Designing a minibinder against a Mesorhizobium DUF1795 protein

The surface covered by the binder in this study consisted of a patch of β-sheet, a neighbouring helical stretch and the loops around them. It belonged to a DUF1795 domain-containing protein from an unclassified Mesorhizobium, and the sequence used may represent just one domain.

Target: MRIEFYGLHFDLPSDWADRTDNVPEGVPTLALPSGVGAFQFTIARYAGGKHPRVSIVALRSMLAEFCRKQPRAFDDPVTNMGKVFSVGCVSHDLSETLGVWYLSNGSDVVLATYLGLSFDHPEVASELAEVRQSIATMDF

Starting binder, 68 residues: MYTIEKDNGTYYVNVFRYENEDDESSLFPKFKDMESGEFDTAEEALAYIKENGFDDIETVEELEELLQ

All structures and outcomes described here were computed from models of the binding interface, and none was measured. At each step, a script made one or more replacements in the best design so far, and the result was compared with that design. The starting binder had no reliably modelled position on the target.

Step 1. The replacements p.Tyr12Thr, p.Asn14Glu and p.Glu38Tyr together came out behind in the prediction and were dropped. They exchanged an aromatic ring for a small polar group and added an acid on the binder's second strand, while trading an acid for a ring on the third. Neither version docked reliably, so contacts could not explain the difference.

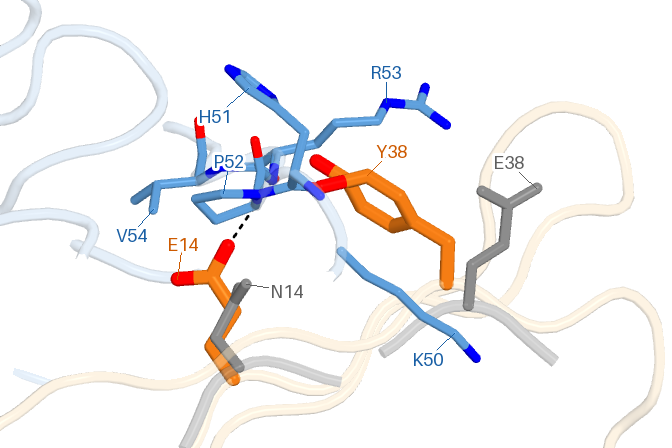
Binder replacements p.Glu38Tyr and p.Asn14Glu near target Lys50, His51, Arg53 and Val54, with old side chains gray, new ones orange and target residues blue. The close-ups each come from a single predicted structure, whose polar contacts are dashed; the text goes by what most predictions agree on, which may be fewer bonds.

Step 2. On its own, p.Glu5Met was expected to reduce affinity, so Glu5 stayed. Methionine removed a negative charge from the binder's first strand. That charge may have been useful, but the placement remained too uncertain to identify a partner for it.

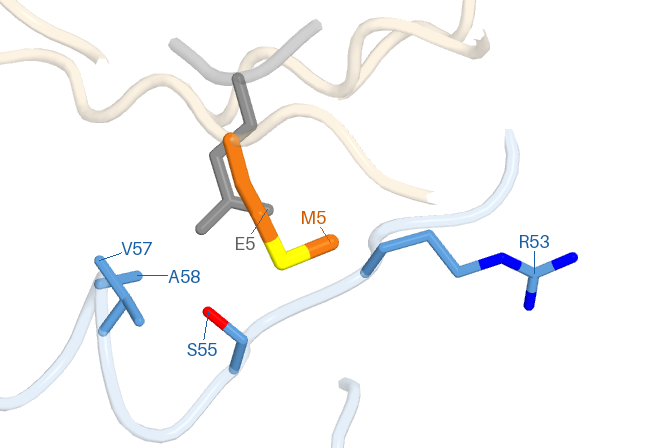
Binder replacement p.Glu5Met with target Arg53, Ser55, Val57 and Ala58.

Step 3. Combining p.Thr3Ser, p.Pro29Leu and p.Lys32Asp was predicted to destabilize the complex. The set removed a methyl group from the first strand, freed a loop backbone from proline's constraint and reversed a charge on the third strand. With no dependable pose, the cause stayed unknown, and all three were discarded.

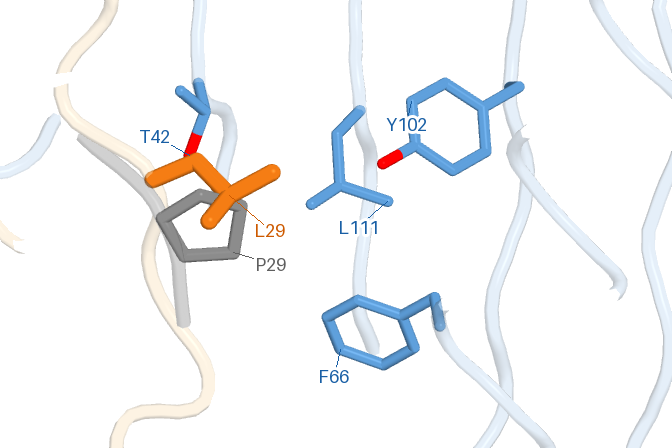
Binder replacement p.Pro29Leu with target Thr42, Phe66, Tyr102 and Leu111.

Step 4. With p.Arg17Phe, predicted affinity was essentially unchanged. Swapping a positive charge for an aromatic ring on the second strand left the docking unresolved, and the starting binder remained the best design so far.

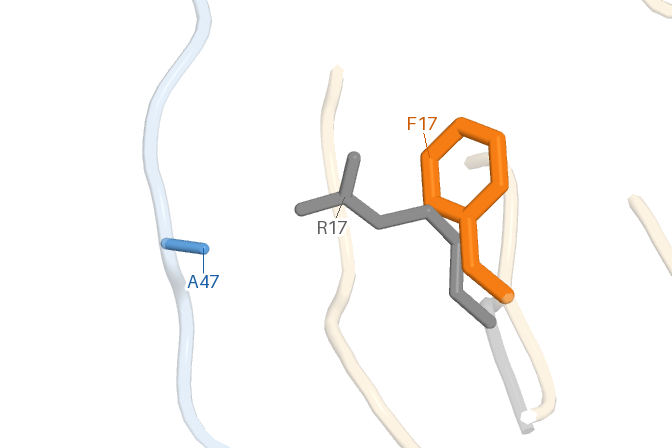
Binder replacement p.Arg17Phe with target Ala47.

Step 5. The pair p.Met1Asp and p.Tyr12Asp fell behind in the prediction and was not kept. Both put a short acid in place of a larger, more hydrophobic side chain, on the first and second strands respectively. No trustworthy contacts emerged to show which mattered.

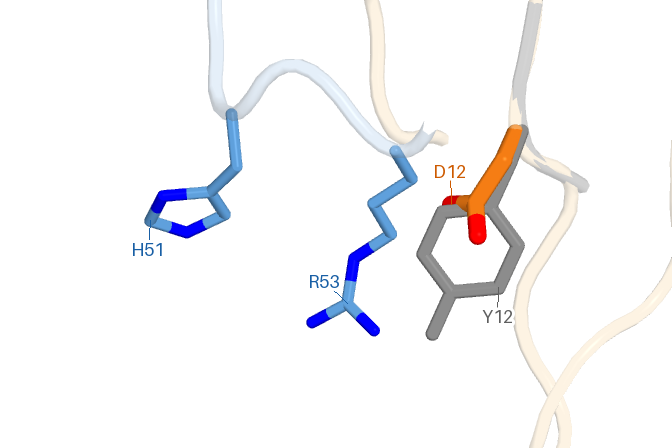
Binder replacement p.Tyr12Asp with target His51 and Arg53.

Step 6. A less stable complex was predicted for p.Phe28Trp with p.Met34Glu. One enlarged a ring in the loop between the second and third strands, and the other charged a hydrophobic site on the third. The binder still lacked a settled position, so the reason was unclear, and the pair was set aside.

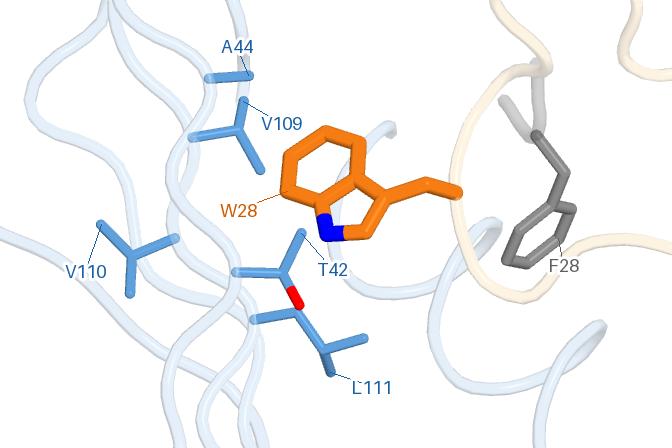
Binder replacement p.Phe28Trp with target Thr42, Ala44, Val109 and Leu111, the old binder being overlaid on the new pose.

Step 7. Together, p.Leu27Tyr and p.Phe31Thr were expected to reduce affinity and were rejected. The same loop gained a phenol at one site and lost a phenyl ring at another. Lost hydrophobic surface at position 31 was a possible cause, though the models were too uncertain to confirm it.

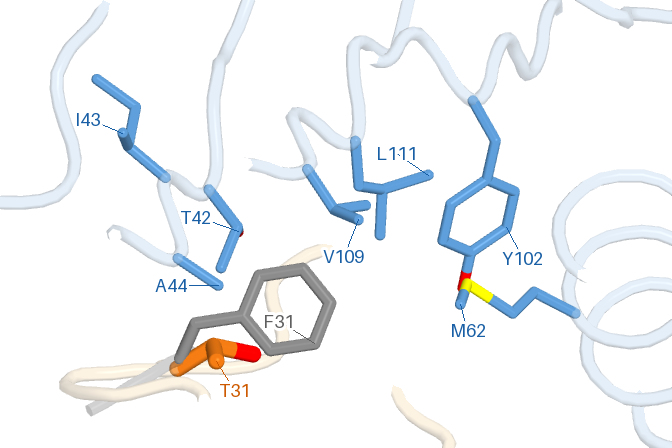
Binder replacement p.Phe31Thr with target Thr42, Ala44, Met62, Tyr102 and Leu111.

Step 8. A design carrying p.Asn14Asp, p.Met34Gln and p.Glu38Leu came out behind the starting binder in the prediction, and it too was dropped. It added an acid to the second strand, removed one from the third and made position 34 more polar. Again, no reliable interface was available to interpret.

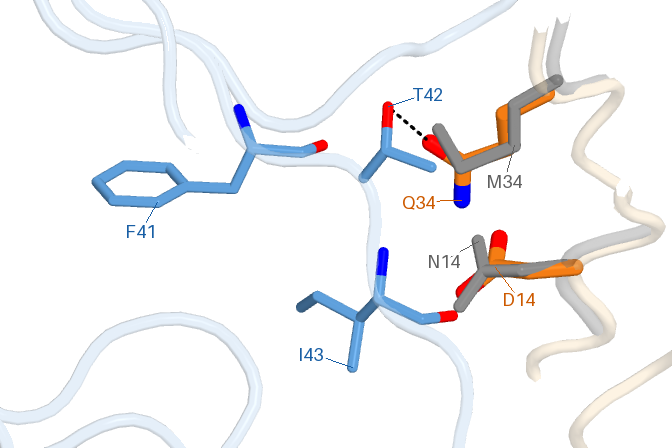
Binder replacements p.Met34Gln and p.Asn14Asp with target Phe41, Thr42 and Ile43, the old binder being overlaid on the new pose.

Step 9. The single replacement p.Ser25Asp was predicted to stabilize the complex, and it gave the new best design so far. The binder now had a pose from which contacts could be read, with Asp25 in its loop just grazing target Lys69. Attraction between the opposite charges may have helped, or aspartate may have favored a useful loop shape. So faint a contact did not fully explain the gain.

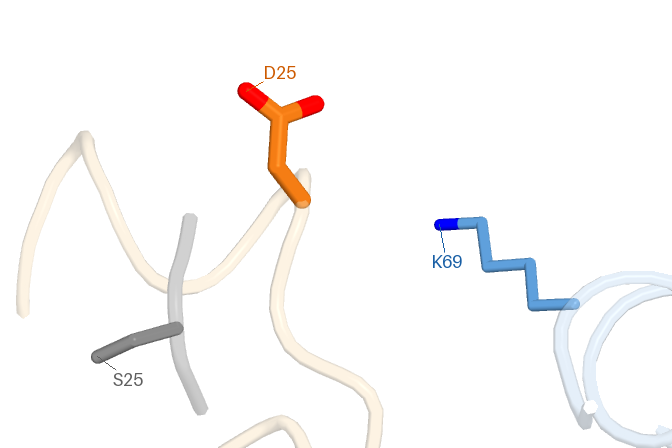
Binder replacement p.Ser25Asp with target Lys69, the old binder being overlaid on the new pose.

Step 10. Adding p.Tyr12Phe, p.Leu27Met and p.Ser36Thr to the Asp25 design was expected to reduce affinity, and the set was discarded. Binder Tyr12 had rested against target Arg53, while Leu27 had lain against target Lys69 and Gln70, with a backbone hydrogen bond to the latter. Binder Ser36 had formed main-chain hydrogen bonds with target Gly48 and Lys50 and touched Pro52. Although each replacement was conservative, the pose became uncertain again, and no single one could be blamed.

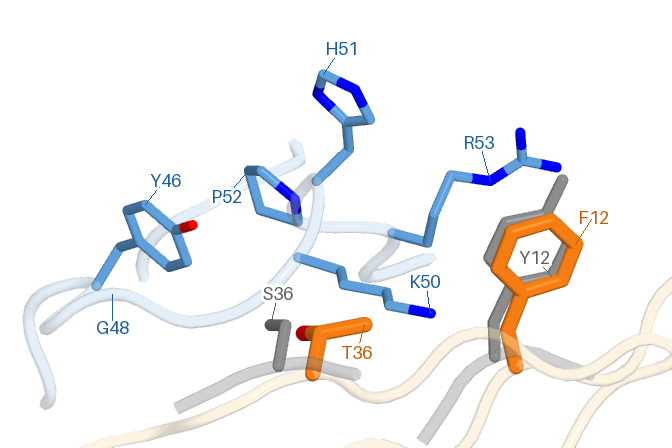
Binder replacements p.Ser36Thr and p.Tyr12Phe with target Tyr46, Gly48, Lys50, Pro52 and Arg53.

Step 11. For p.Pro29Met alone, the prediction was a destabilized complex, so proline was retained. Binder Pro29 had nestled against target Phe66 and Leu111, whereas the methionine variant had no clear docking position. Methionine is also hydrophobic, which suggested that proline's compact shape or rigid backbone mattered. The leucine in step 3 fitted this reading, although it had come with other replacements.

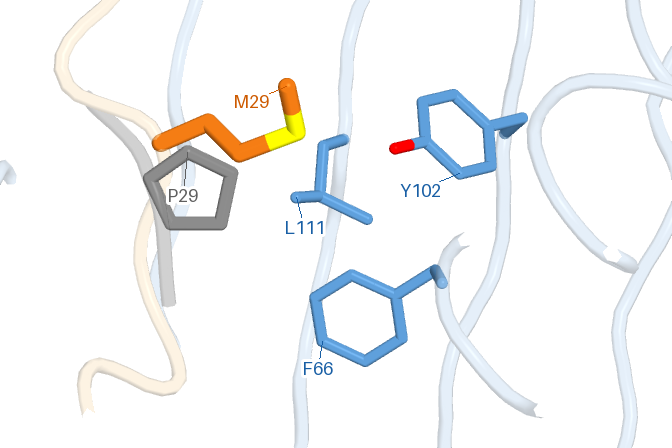
Binder replacement p.Pro29Met with target Phe66, Tyr102 and Leu111.

Step 12. The replacements p.Phe31Tyr and p.Asp33Asn came out far behind in the prediction and were abandoned. Binder Phe31 had pressed against target Ala44 and Tyr102, its backbone hydrogen-bonding to Thr42, and binder Asp33 had touched target Ala47. Afterwards the binder could not be placed reliably. The added hydroxyl may have fitted poorly against a largely nonpolar patch, but the lost charge at position 33 could also have contributed.

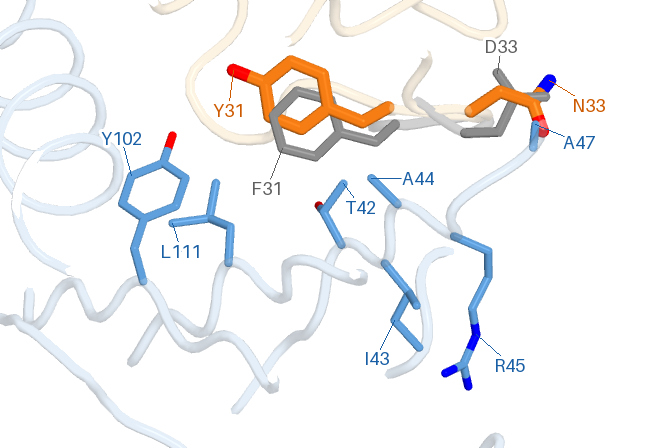
Binder replacements p.Phe31Tyr and p.Asp33Asn with target Thr42, Ala44, Ala47 and Tyr102.

Step 13. Introducing p.Asn14Leu and p.Met34Phe was expected to enhance affinity greatly, and both were carried forward with Asp25. Binder Asn14 had hydrogen-bonded to the backbone of target Arg53, while Leu14 instead leaned on target Val54. Binder Met34 had touched target Ala44 and Val54. Phe34 kept those contacts and the main-chain hydrogen bonds to target Arg45 and Ala47, and also packed against Arg45, Tyr46, Asp108 and Val109. Elsewhere, binder Ser36 gained a hydrogen bond to target Tyr46, though binder Phe31 lost its bond to target Thr42. Fuller hydrophobic packing around target Val54 probably drove the gain, but the two replacements were never tested separately.

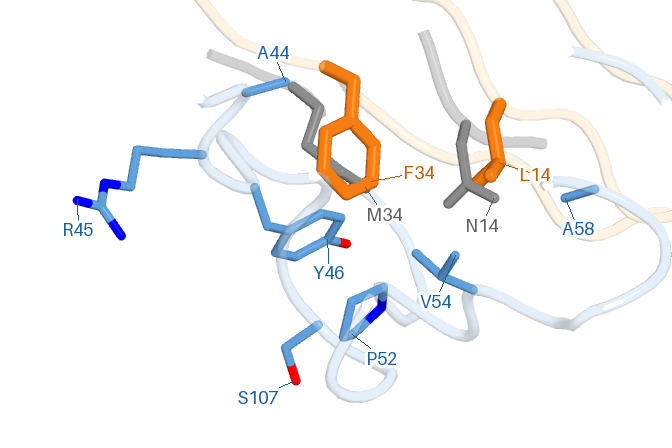
Binder replacements p.Met34Phe and p.Asn14Leu with target Ala44, Arg45, Tyr46 and Val54.

Step 14. The combination of p.Tyr18Phe, p.Ser36Gln and p.Glu38Leu was predicted to destabilize the complex severely and was not adopted. Binder position 18 made no lasting target contact with either ring. Binder Ser36 had hydrogen-bonded to target Tyr46 and to the backbone of Gly48, Lys50 and His51, whereas the longer Gln36 gave these up for contact with target Arg53. Binder Glu38 had lain against target Lys50, but Leu38 found no consistent partner. Losing the close fit to this target loop probably outweighed a new salt bridge between binder Asp25 and target Lys69.

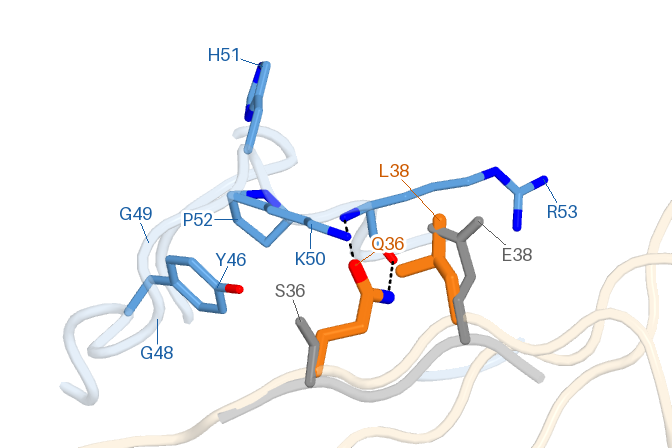
Binder replacements p.Ser36Gln and p.Glu38Leu with target Tyr46, Gly48, Lys50, His51 and Arg53.

Step 15. A large drop in affinity was predicted for p.Glu5Ser with p.Phe34Tyr, so neither was kept. Binder Glu5 had formed a salt bridge with target Arg53, hydrogen-bonded to Ser55 and touched Val57, and the short Ser5 maintained none of this. Binder Tyr34 preserved the strand pairing and gained a hydrogen bond to the backbone of target Ser107, but lost contact with Asp108 and Val109. Either replacement could have been costly. The setback with methionine in step 2 was also consistent with a need for the acid at position 5.

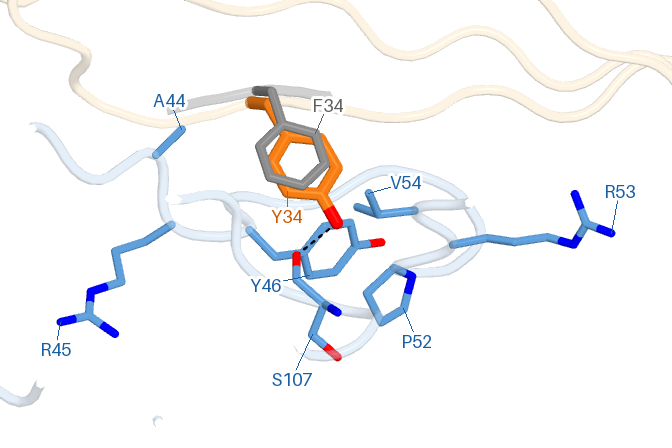
Binder replacement p.Phe34Tyr with target Ala44, Tyr46, Val54 and Ser107.

Step 16. With p.Ser26Ile, p.Lys30Arg and p.Ser36Thr, the design came out ahead in the prediction, and all three were kept. Binder position 26 had no persistent target contact before or after. Binder Lys30 had hydrogen-bonded to the backbone of target Glu25 and touched Val27 and Thr42. Arg30 stayed against target Val27, left Thr42 and formed a salt bridge with Glu25. Binder Thr36 lost serine's hydrogen bond to target Tyr46 but still rested against it and kept the bonds to the target's loop backbone. Binder Lys32 also gained main-chain pairing with target Arg45, while a few packing contacts elsewhere disappeared. The salt bridge was a plausible source of the gain, though it was not isolated. Thr36 had also appeared in the rejected set of step 10, so its own effect remained uncertain.

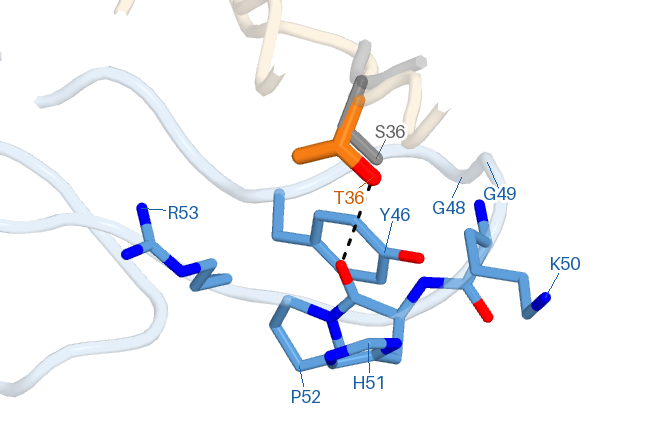
Binder replacement p.Ser36Thr with target Tyr46, Gly48, Lys50 and His51.

The design from step 16 was the best overall, carrying p.Asn14Leu, p.Ser25Asp, p.Ser26Ile, p.Lys30Arg, p.Met34Phe and p.Ser36Thr. It came out far ahead of the starting binder in the prediction, and its interface was modelled with confidence.

Final binder: MYTIEKDNGTYYVLVFRYENEDDEDILFPRFKDFETGEFDTAEEALAYIKENGFDDIETVEELEELLQ

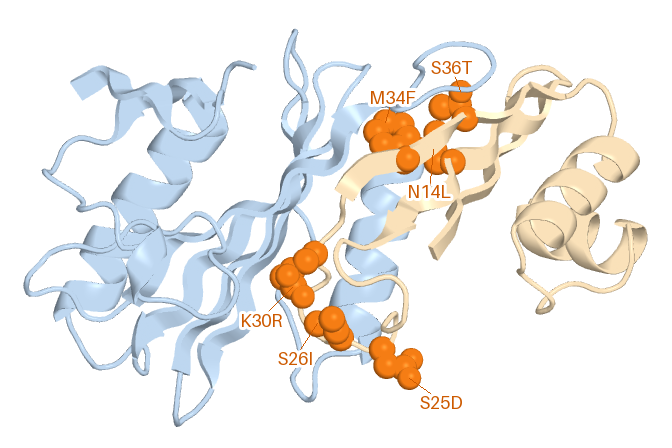
The whole final complex, with the target pale blue, the binder pale orange and side chains that differ from the start shown as orange spheres.

For this target, the predictions favored a binder strand paired backbone to backbone with target Arg45, Ala47 and Gly48. On that strand they favored phenylalanine at position 34, reaching target Ala44, Tyr46, Val54 and Val109, and a small hydroxyl-bearing residue at 36 beside the target's Gly48 to His51 loop. Leucine at binder position 14 accompanied the large gain, although its contact with target Val54 was not evident in the final model. Binder Phe16, Phe28, Pro29 and Phe31 covered the hydrophobic surface that included target Met62, Phe66, Leu98, Tyr102 and Leu111, and binder Leu27 lay against target Lys69.

Around this core, the predictions favored complementary charges: binder Glu5 and Asp7 with target Arg53, binder Glu38 with target Lys50 and His51, and binder Arg30 with target Glu25. Aspartate at binder position 25 was the only replacement that helped when tested alone, despite its lack of a firm final contact. The predictions argued most directly against methionine in place of binder Glu5 or Pro29. More tentatively, since these came in combinations, they disfavored replacing Tyr12, adding a hydroxyl to Phe31 or Phe34, putting a long side chain at 36 and removing the acid at 38.